Side-chain swaps in a minibinder against Candida glabrata FK506-binding protein 2

This site asks a binder to cover hydrophobic side chains while also accommodating charged groups and the exposed backbone of a glycine-rich loop. It lies on the FKBP-type PPIase domain of FK506-binding protein 2 from Candida glabrata, and the binder is a helical protein of 94 residues.

Target sequence: GDMVSVHYTGSLAENGKVFDSSLRRNEPIQFKLGAGQVIAGWEQGITGMCLGEKRTLHIPPELAYGSRGAGGVIPPNAVLDFDVELVDIA

Starting binder: SEEERLRRLQRLLFDVFEEAAAEVYHRMVEGGMNPKIVASMILFVVIEAGAKNLREARDVLRRHYEEHRGRMVEADRELHRVILRRLSELVREQ

Structure prediction before any mutation:
């Protein structure tokens, strides 16, 4: 239920191509944990992190964007790698 | 300097994308996608293409949209159209 702020860099596992990074704009993403606002792999991977903790998440497509993909950016059935850092809990 | 201009451009683009995400939020959440997250990824496409001004940013996004819209769900297409509309307005105001 907490509002969290997370810095991240996401890449496609298949080729290492970075598709998004909050660090490039120096602005973490803020969301409510447990509210379905992010892919399930993030919900599972970020739950239990301590403030300031860093993790690397390896997320299969069924916990990410599935066969649908997203925004013309995430291809179908993509496995995603994220480096995440929990920078604030509000 | 060019660095300062690029920072201002990226901040303006971020604001445009966030506002567009808010505008379509209810429709995309109902469709199972968070528009804030999708907008972030699209902004990254524009930034990584090296756009140096609003016109280039709009042109990059337009090309991305045209290339990929056939595989997008309607909520993704709506988000792109809202962003493109706003960028076109800003280009005309220059």
């Amino acid at each position: 239920g907490d509002m969290v702020s997370v810095h991240y860099t996401g890449s496609l596992a298949e080729n290492g191509k970075v598709f998004d990074s909050s660090l490039r704009r120096n602005e973490p993403i803020q969301f409510k944990l447990g509210a379905g606002q992010v892919i399930a792999g993030w919900e599972q991977g970020i739950t239990g992190m301590c403030l300031g903790e860093k993790r690397t998440l390896h997320i299969p497509p069924e916990l990410a964007y599935g066969s649908r993909g997203a925004g013309g950016v995430i291809p179908p059935n993509a496995v995603l790698d994220f480096d995440v850092e929990l920078v604030d809990i509000a | 300097s060019e660095e300062e201009r690029l920072r201002r451009l990226q901040r303006l683009l971020f604001d445009v994308f966030e506002e567009a995400a808010a505008e379509v939020y209810h429709r995309m959440v109902e469709g199972g996608m968070n528009p804030k997250i999708v907008a972030s990824m699209i902004l990254f496409v524009v930034i990584e293409a090296g756009a140096k001004n609003l016109r280039e940013a709009r042109d990059v996004l337009r090309r991305h949209y045209e290339e990929h819209r056939g595989r997008m769900v309607e909520a993704d297409r709506e988000l792109h159209r809202v962003i493109l509309r706003r960028l076109s307005e800003l280009v005309r105001e220059q």

Every verdict on binding here rests on a computed assessment of a predicted structure, not on a measurement. Each step is compared with the parent sequence, meaning the best design up to that point. Target residues are marked as such, and all others belong to the binder.

Step 1. K36→R is predicted to be neutral. On helix 2, the lysine only grazes target I29 and Q30, whereas arginine hydrogen-bonds to the backbone of target Q30. M33 also shifts from target A70 to target I39. These changes bring no net advantage, and the swap is not kept.

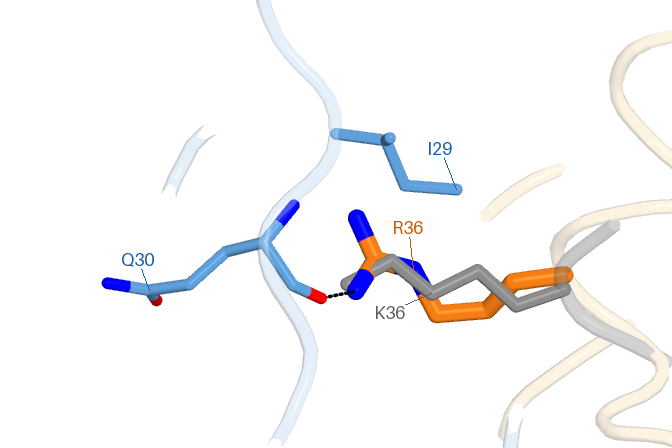
K36→R beside target I29 and Q30, with the old side chain in gray, the new one in orange and target residues in blue. Dashes in these pictures mark polar contacts in a single prediction; only those that persist from model to model count as bonds in the text.

Step 2. K36→L + E48→Y is predicted to be deleterious and is dropped. Leucine rests against target I29, but farther along helix 2, tyrosine gives up the salt bridge to target R24 and finds no lasting partner. The lost charge pair is the likelier cause, although neither swap is tested alone.

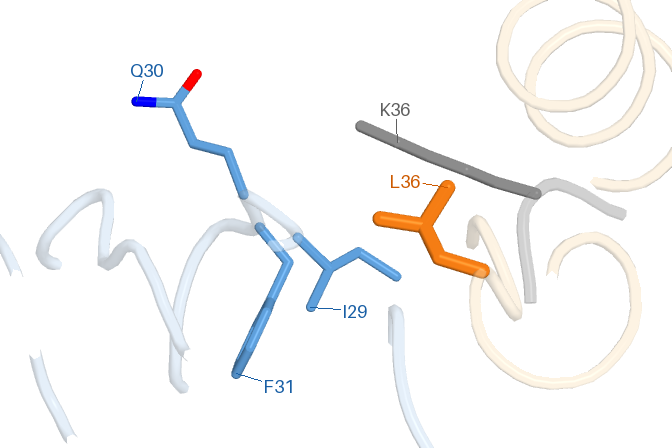
K36→L with target I29, Q30 and F31.

Step 3. For N34→H, the prediction is neutral. This loop residue stays against target Q37 but loses its hydrogen bond to that residue's backbone. Elsewhere, M72 gains contact with target G71 and M33 leaves target A70. Gains and losses may offset each other, and N34 stays.

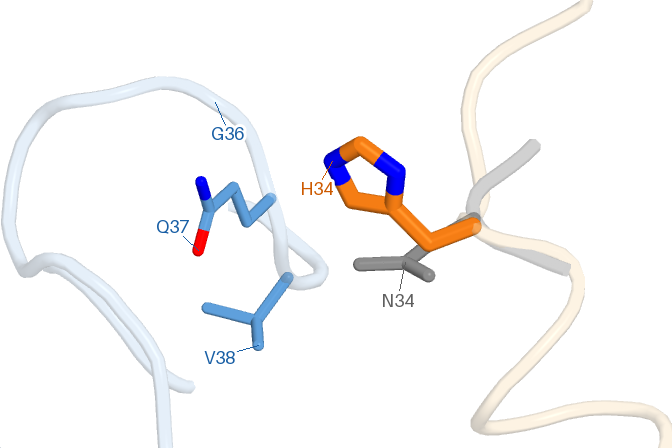
N34→H near target G36, Q37 and V38.

Step 4. M33→L is predicted to be neutral. The loop methionine lies against target A70, while leucine meets target Y65 and R68 instead. One patch of packing seems to serve as well as the other, so the parent sequence is unchanged.

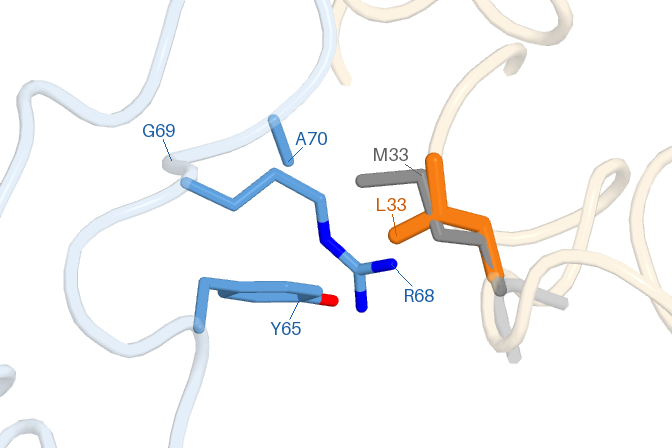
M33→L among target Y65, R68, G69 and A70.

Step 5. S40→N + R71→E is predicted to be beneficial, and both swaps enter the parent sequence. On helix 2, serine's hydrogen bonds to target Y8, D20 and R25 give way to asparagine packing against target R25. Position 71 on helix 3 skims target R68 before and after, and M72 gains contact with target G71. Glutamate may relieve repulsion between two arginines, but the credit cannot be assigned to either swap.

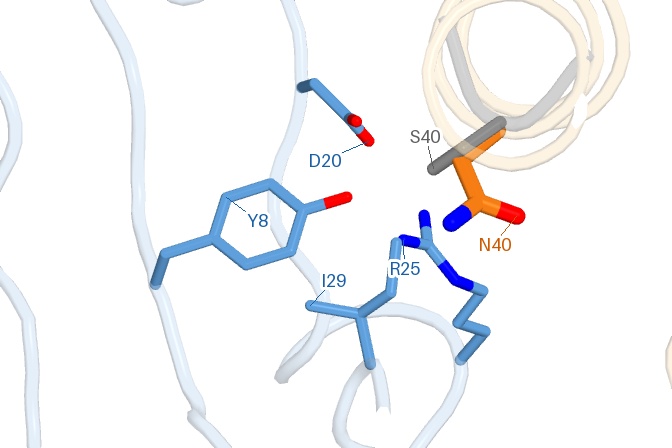
S40→N with target Y8, D20, R25 and I29.

Step 6. M72→W, predicted to be beneficial, is carried forward. The loop methionine touches target G71 and G72, and tryptophan only the latter. H64 moves its hydrogen bond from the backbone of target G71 to that of target G72, which D76 now also engages. F14 and M41 lose contact with target R25 and Y65, respectively. The broad ring may help seat the binder against the glycine-rich loop.

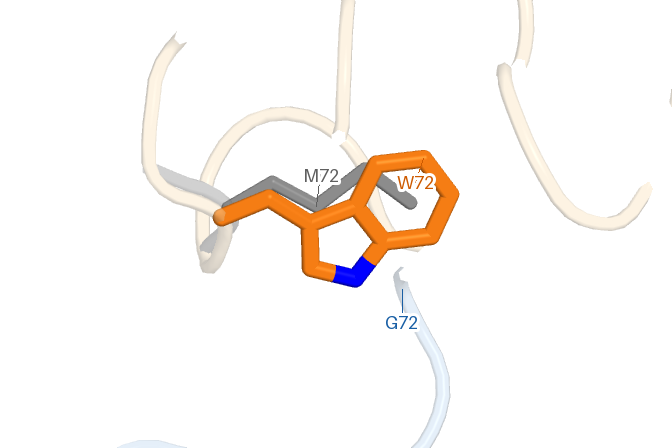
M72→W at target G72, with the old binder laid onto the new pose.

Step 7. I42→N is predicted to be strongly deleterious and is discarded. The helix 2 isoleucine only brushes target G71 and V73, and asparagine has no persistent contact. Yet D76 loses its packing on target G71 and its hydrogen bonds to target G71 and G72. The isoleucine plausibly supports the binder's own hydrophobic core, where an amide would fit poorly.

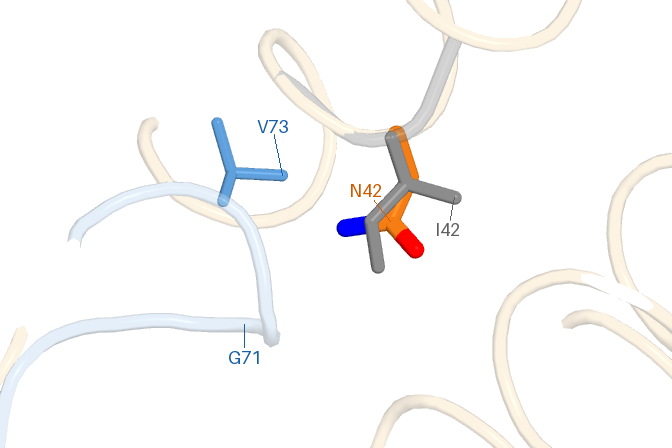
I42→N near target G71 and V73.

Step 8. The prediction for V29→G is beneficial, so glycine joins the parent sequence. The loop valine has only a glancing contact with target R68, and glycine has none that persists. V38 gains packing against target G71, while D76 loses its hydrogen bond to target G72. Greater loop freedom may help, but the contacts do not clearly explain the gain.

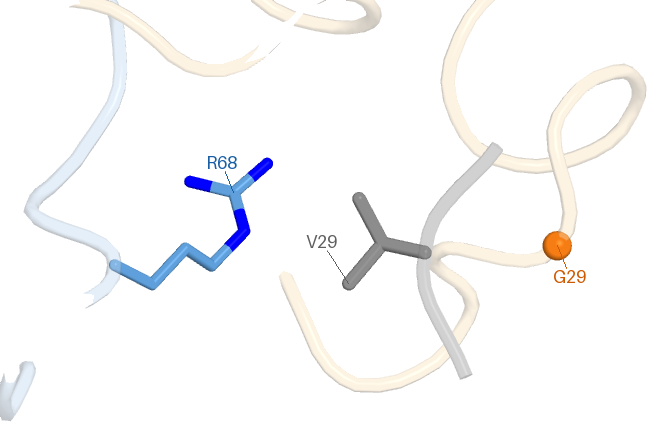
V29→G and target R68.

Step 9. R7→P is predicted to be neutral and is not adopted. Neither residue makes steady contact with the target from helix 1. Proline usually disrupts helices, but any distortion here appears to spare the interface.

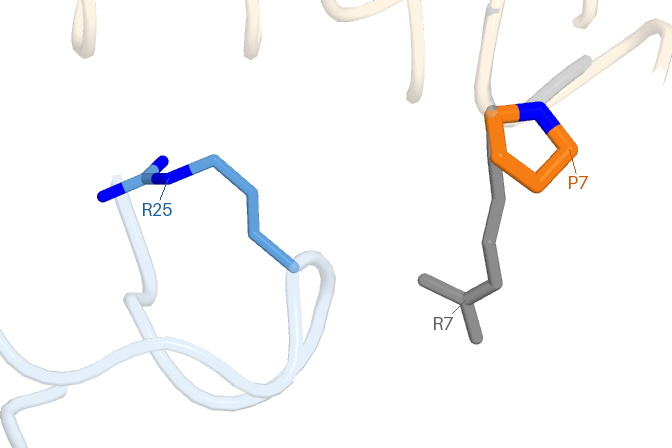
R7→P, drawn with target R25.

Step 10. K36→E gives a neutral prediction. Glutamate settles against target I29, which lysine scarcely reaches. Since even a charge reversal makes little difference, charge seems unimportant at this position, and K36 remains.

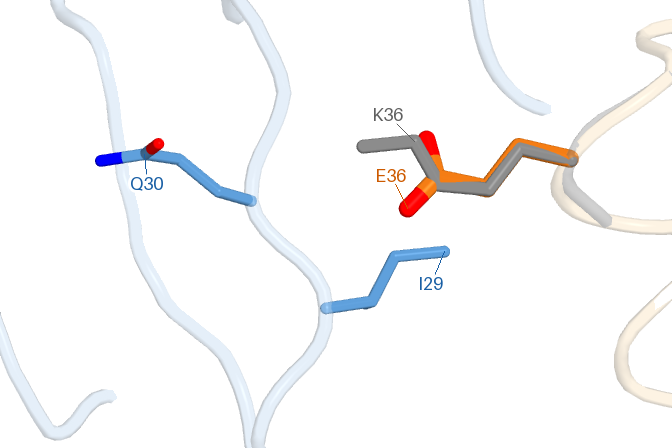
K36→E beside target I29 and Q30.

Step 11. F17→L is predicted to be neutral, leaving the parent sequence as it is. This helix 1 position has no lasting target contact with either side chain, and leucine presumably preserves enough of any packing within the binder.

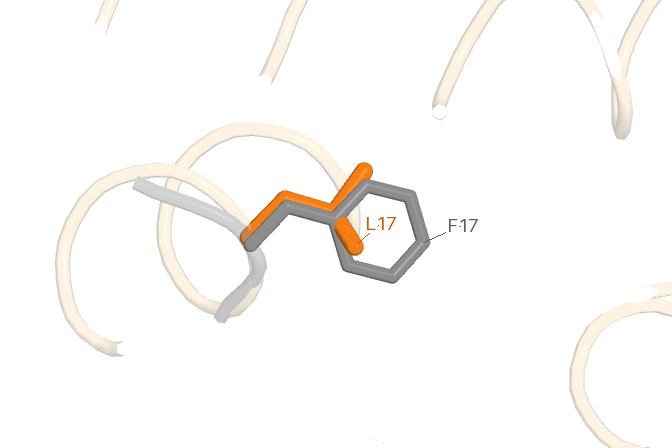
F17→L, with no target residue close enough to be drawn.

Step 12. F44→R is predicted to be strongly deleterious and is rejected. From helix 2, phenylalanine spans target V18, F19, D20, S21 and R24. Arginine retains only target V18 and F19, adding a hydrogen bond to the backbone of the former. Also lost are the E48 salt bridge to target R24, the N34 hydrogen bond to target Q37 and I37 packing against target V38. A positive charge probably suits this patch poorly, with target R24 so close.

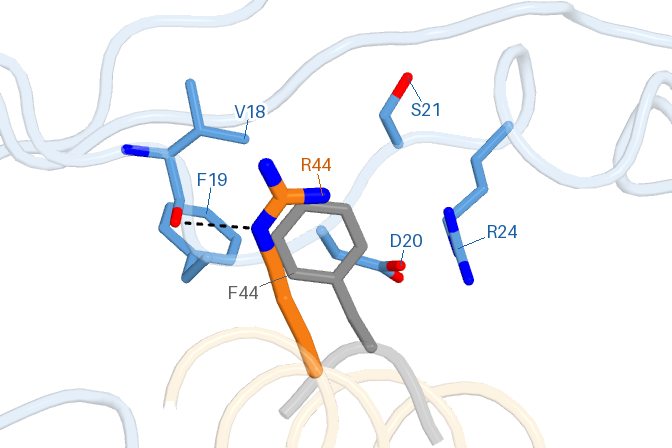
F44→R with target V18, F19, D20, S21 and R24.

Step 13. For R7→E, the predicted effect is neutral, and R7 stays. Neither side chain engages the target consistently, which fits the tolerance of proline at this position.

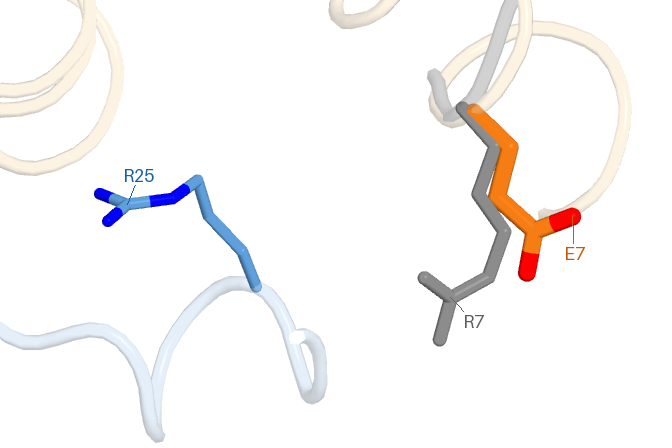
R7→E, drawn with target R25.

Step 14. K36→M is predicted to be neutral. Methionine turns lysine's faint contact with target I29 into nonpolar packing, but this brings no clear advantage and is not carried forward.

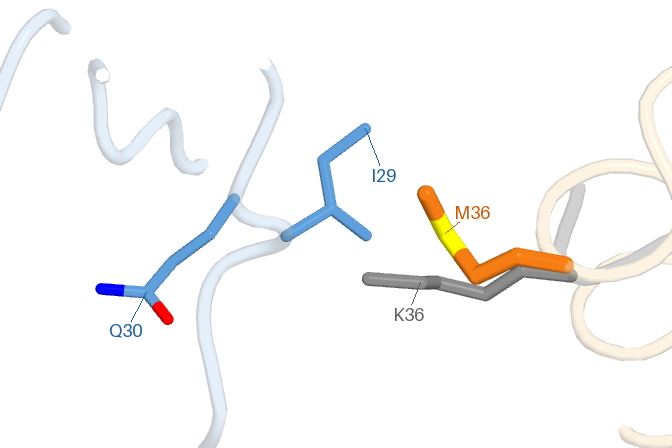
K36→M beside target I29 and Q30.

Step 15. Together, W72→Q + V73→D are predicted to be strongly deleterious, and neither is kept. Glutamine hardly reaches target G72, where tryptophan rests, and V38 loses contact with target G71. Aspartate replaces valine's packing against target R68 with a salt bridge. That charge pair apparently cannot make up for the loop's lost nonpolar surface, although the two effects are not separated.

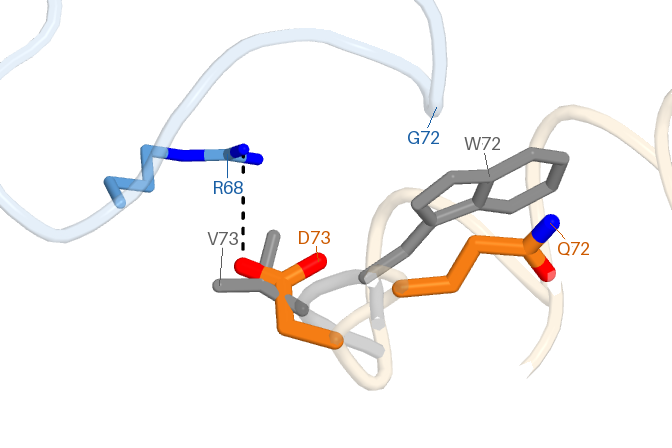
W72→Q + V73→D with target R68 and G72.

Step 16. K36→F is predicted to be strongly deleterious, so K36 stays. Lysine lightly touches target I29, but with phenylalanine the complex cannot be modelled reliably, leaving no contacts to interpret. A rigid ring may not fit where the flexible arginine, glutamate and methionine do.

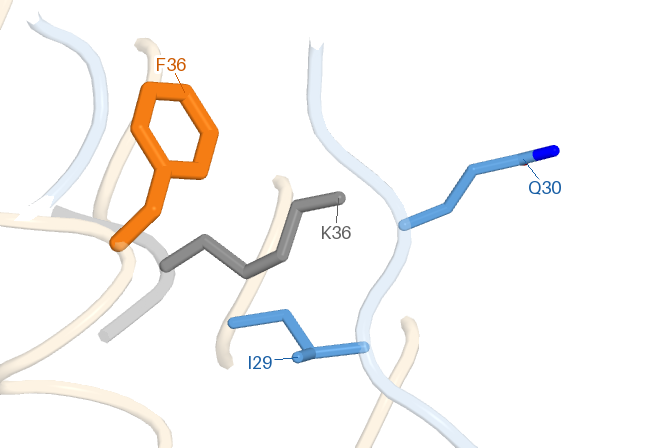
K36→F beside target I29 and Q30.

Step 17. The prediction for F44→M is deleterious, and F44 is retained. Methionine touches the same target residues as phenylalanine, and V45, I47 and D76 gain contacts. However, M33 leaves target Y65, N34 loses its hydrogen bond to target Q37, and I37 leaves target V38. The last two losses also occur with arginine, suggesting that the ring helps position helix 2.

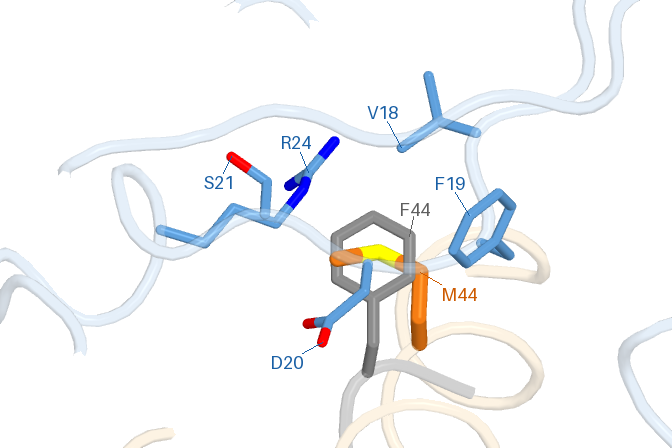
F44→M with target V18, F19, D20, S21 and R24.

Step 18. D76→N is predicted to be deleterious and is set aside. On helix 4, asparagine keeps the packing and backbone hydrogen bond with target G71 but cannot form the salt bridge to target R68. M33 and V38 also lose contacts, while Y25, N34 and I47 gain some. Because the two side chains are so similar in shape, the missing charge is the likely cause.

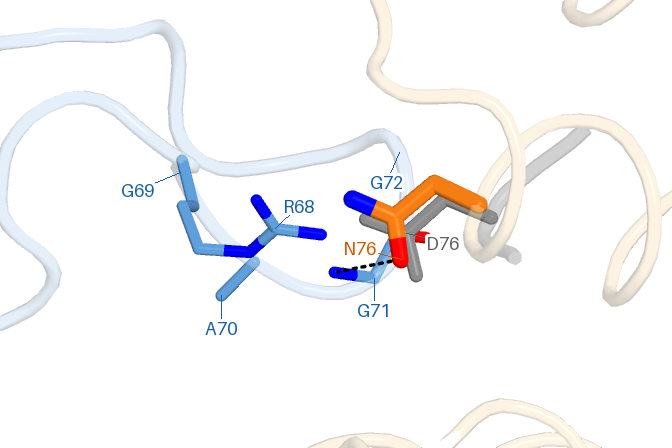
D76→N along the target loop from R68 to G72.

Step 19. E30→W + K36→T is predicted to be deleterious, and the parent sequence stands. Tryptophan lies against target R68 in place of the loop glutamate's salt bridge, and threonine loses the light contact with target I29. Target R68 also loses its salt bridge with D76 and its contact with M33, although D76 gains a hydrogen bond to target G72. Disrupted charge pairing is a plausible cause, but threonine may contribute.

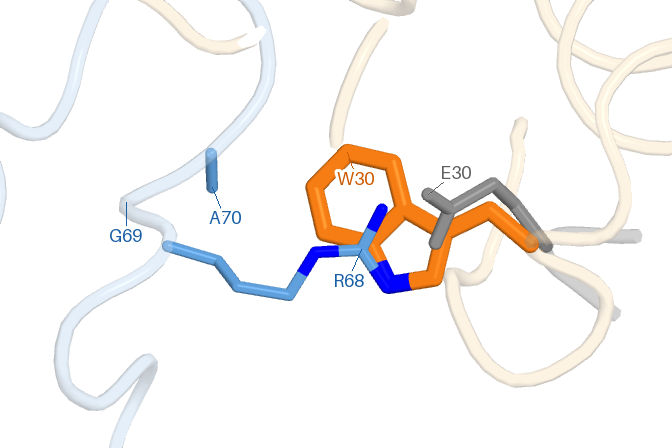
E30→W near target R68, G69 and A70.

The best design is the one from step 8, carrying V29→G + S40→N + R71→E + M72→W. It is predicted to be far better than the starting binder, and its interface is modelled with confidence.

Final binder: SEEERLRRLQRLLFDVFEEAAAEVYHRMGEGGMNPKIVANMILFVVIEAGAKNLREARDVLRRHYEEHRGEWVEADRELHRVILRRLSELVREQ

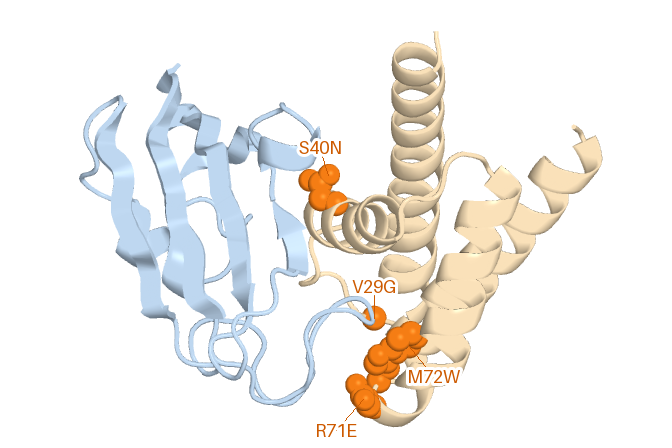
The whole final complex, with the target in pale blue, the binder in pale orange and side chains that differ from the start as orange spheres.

Against this target, the predictions favor a hydrophobic face on helix 2, with aromatic F44 across target V18 to S21 and M41 against target F19, D20, V73 and I74. They also favor acidic partners for the target's arginines. The evidence is clearest for D76 with target R68, while support for E30 with the same residue, and for E48 with target R24, comes from paired swaps. At the glycine-rich target loop, the preferred arrangement is a broad ring at 72, nonpolar V73 beside it, and hydrogen bonds from H64, D76 and H80 to the target backbone. Glycine is favored at 29, and N40 and E71 are favored as a pair.

Position 7 tolerates both swaps tried, and position 36 accepts flexible side chains of either charge or none. The predictions argue against phenylalanine at 36, a polar amide in place of I42, giving up the ring at 44, removing the charge at 76, or making both 72 and 73 polar.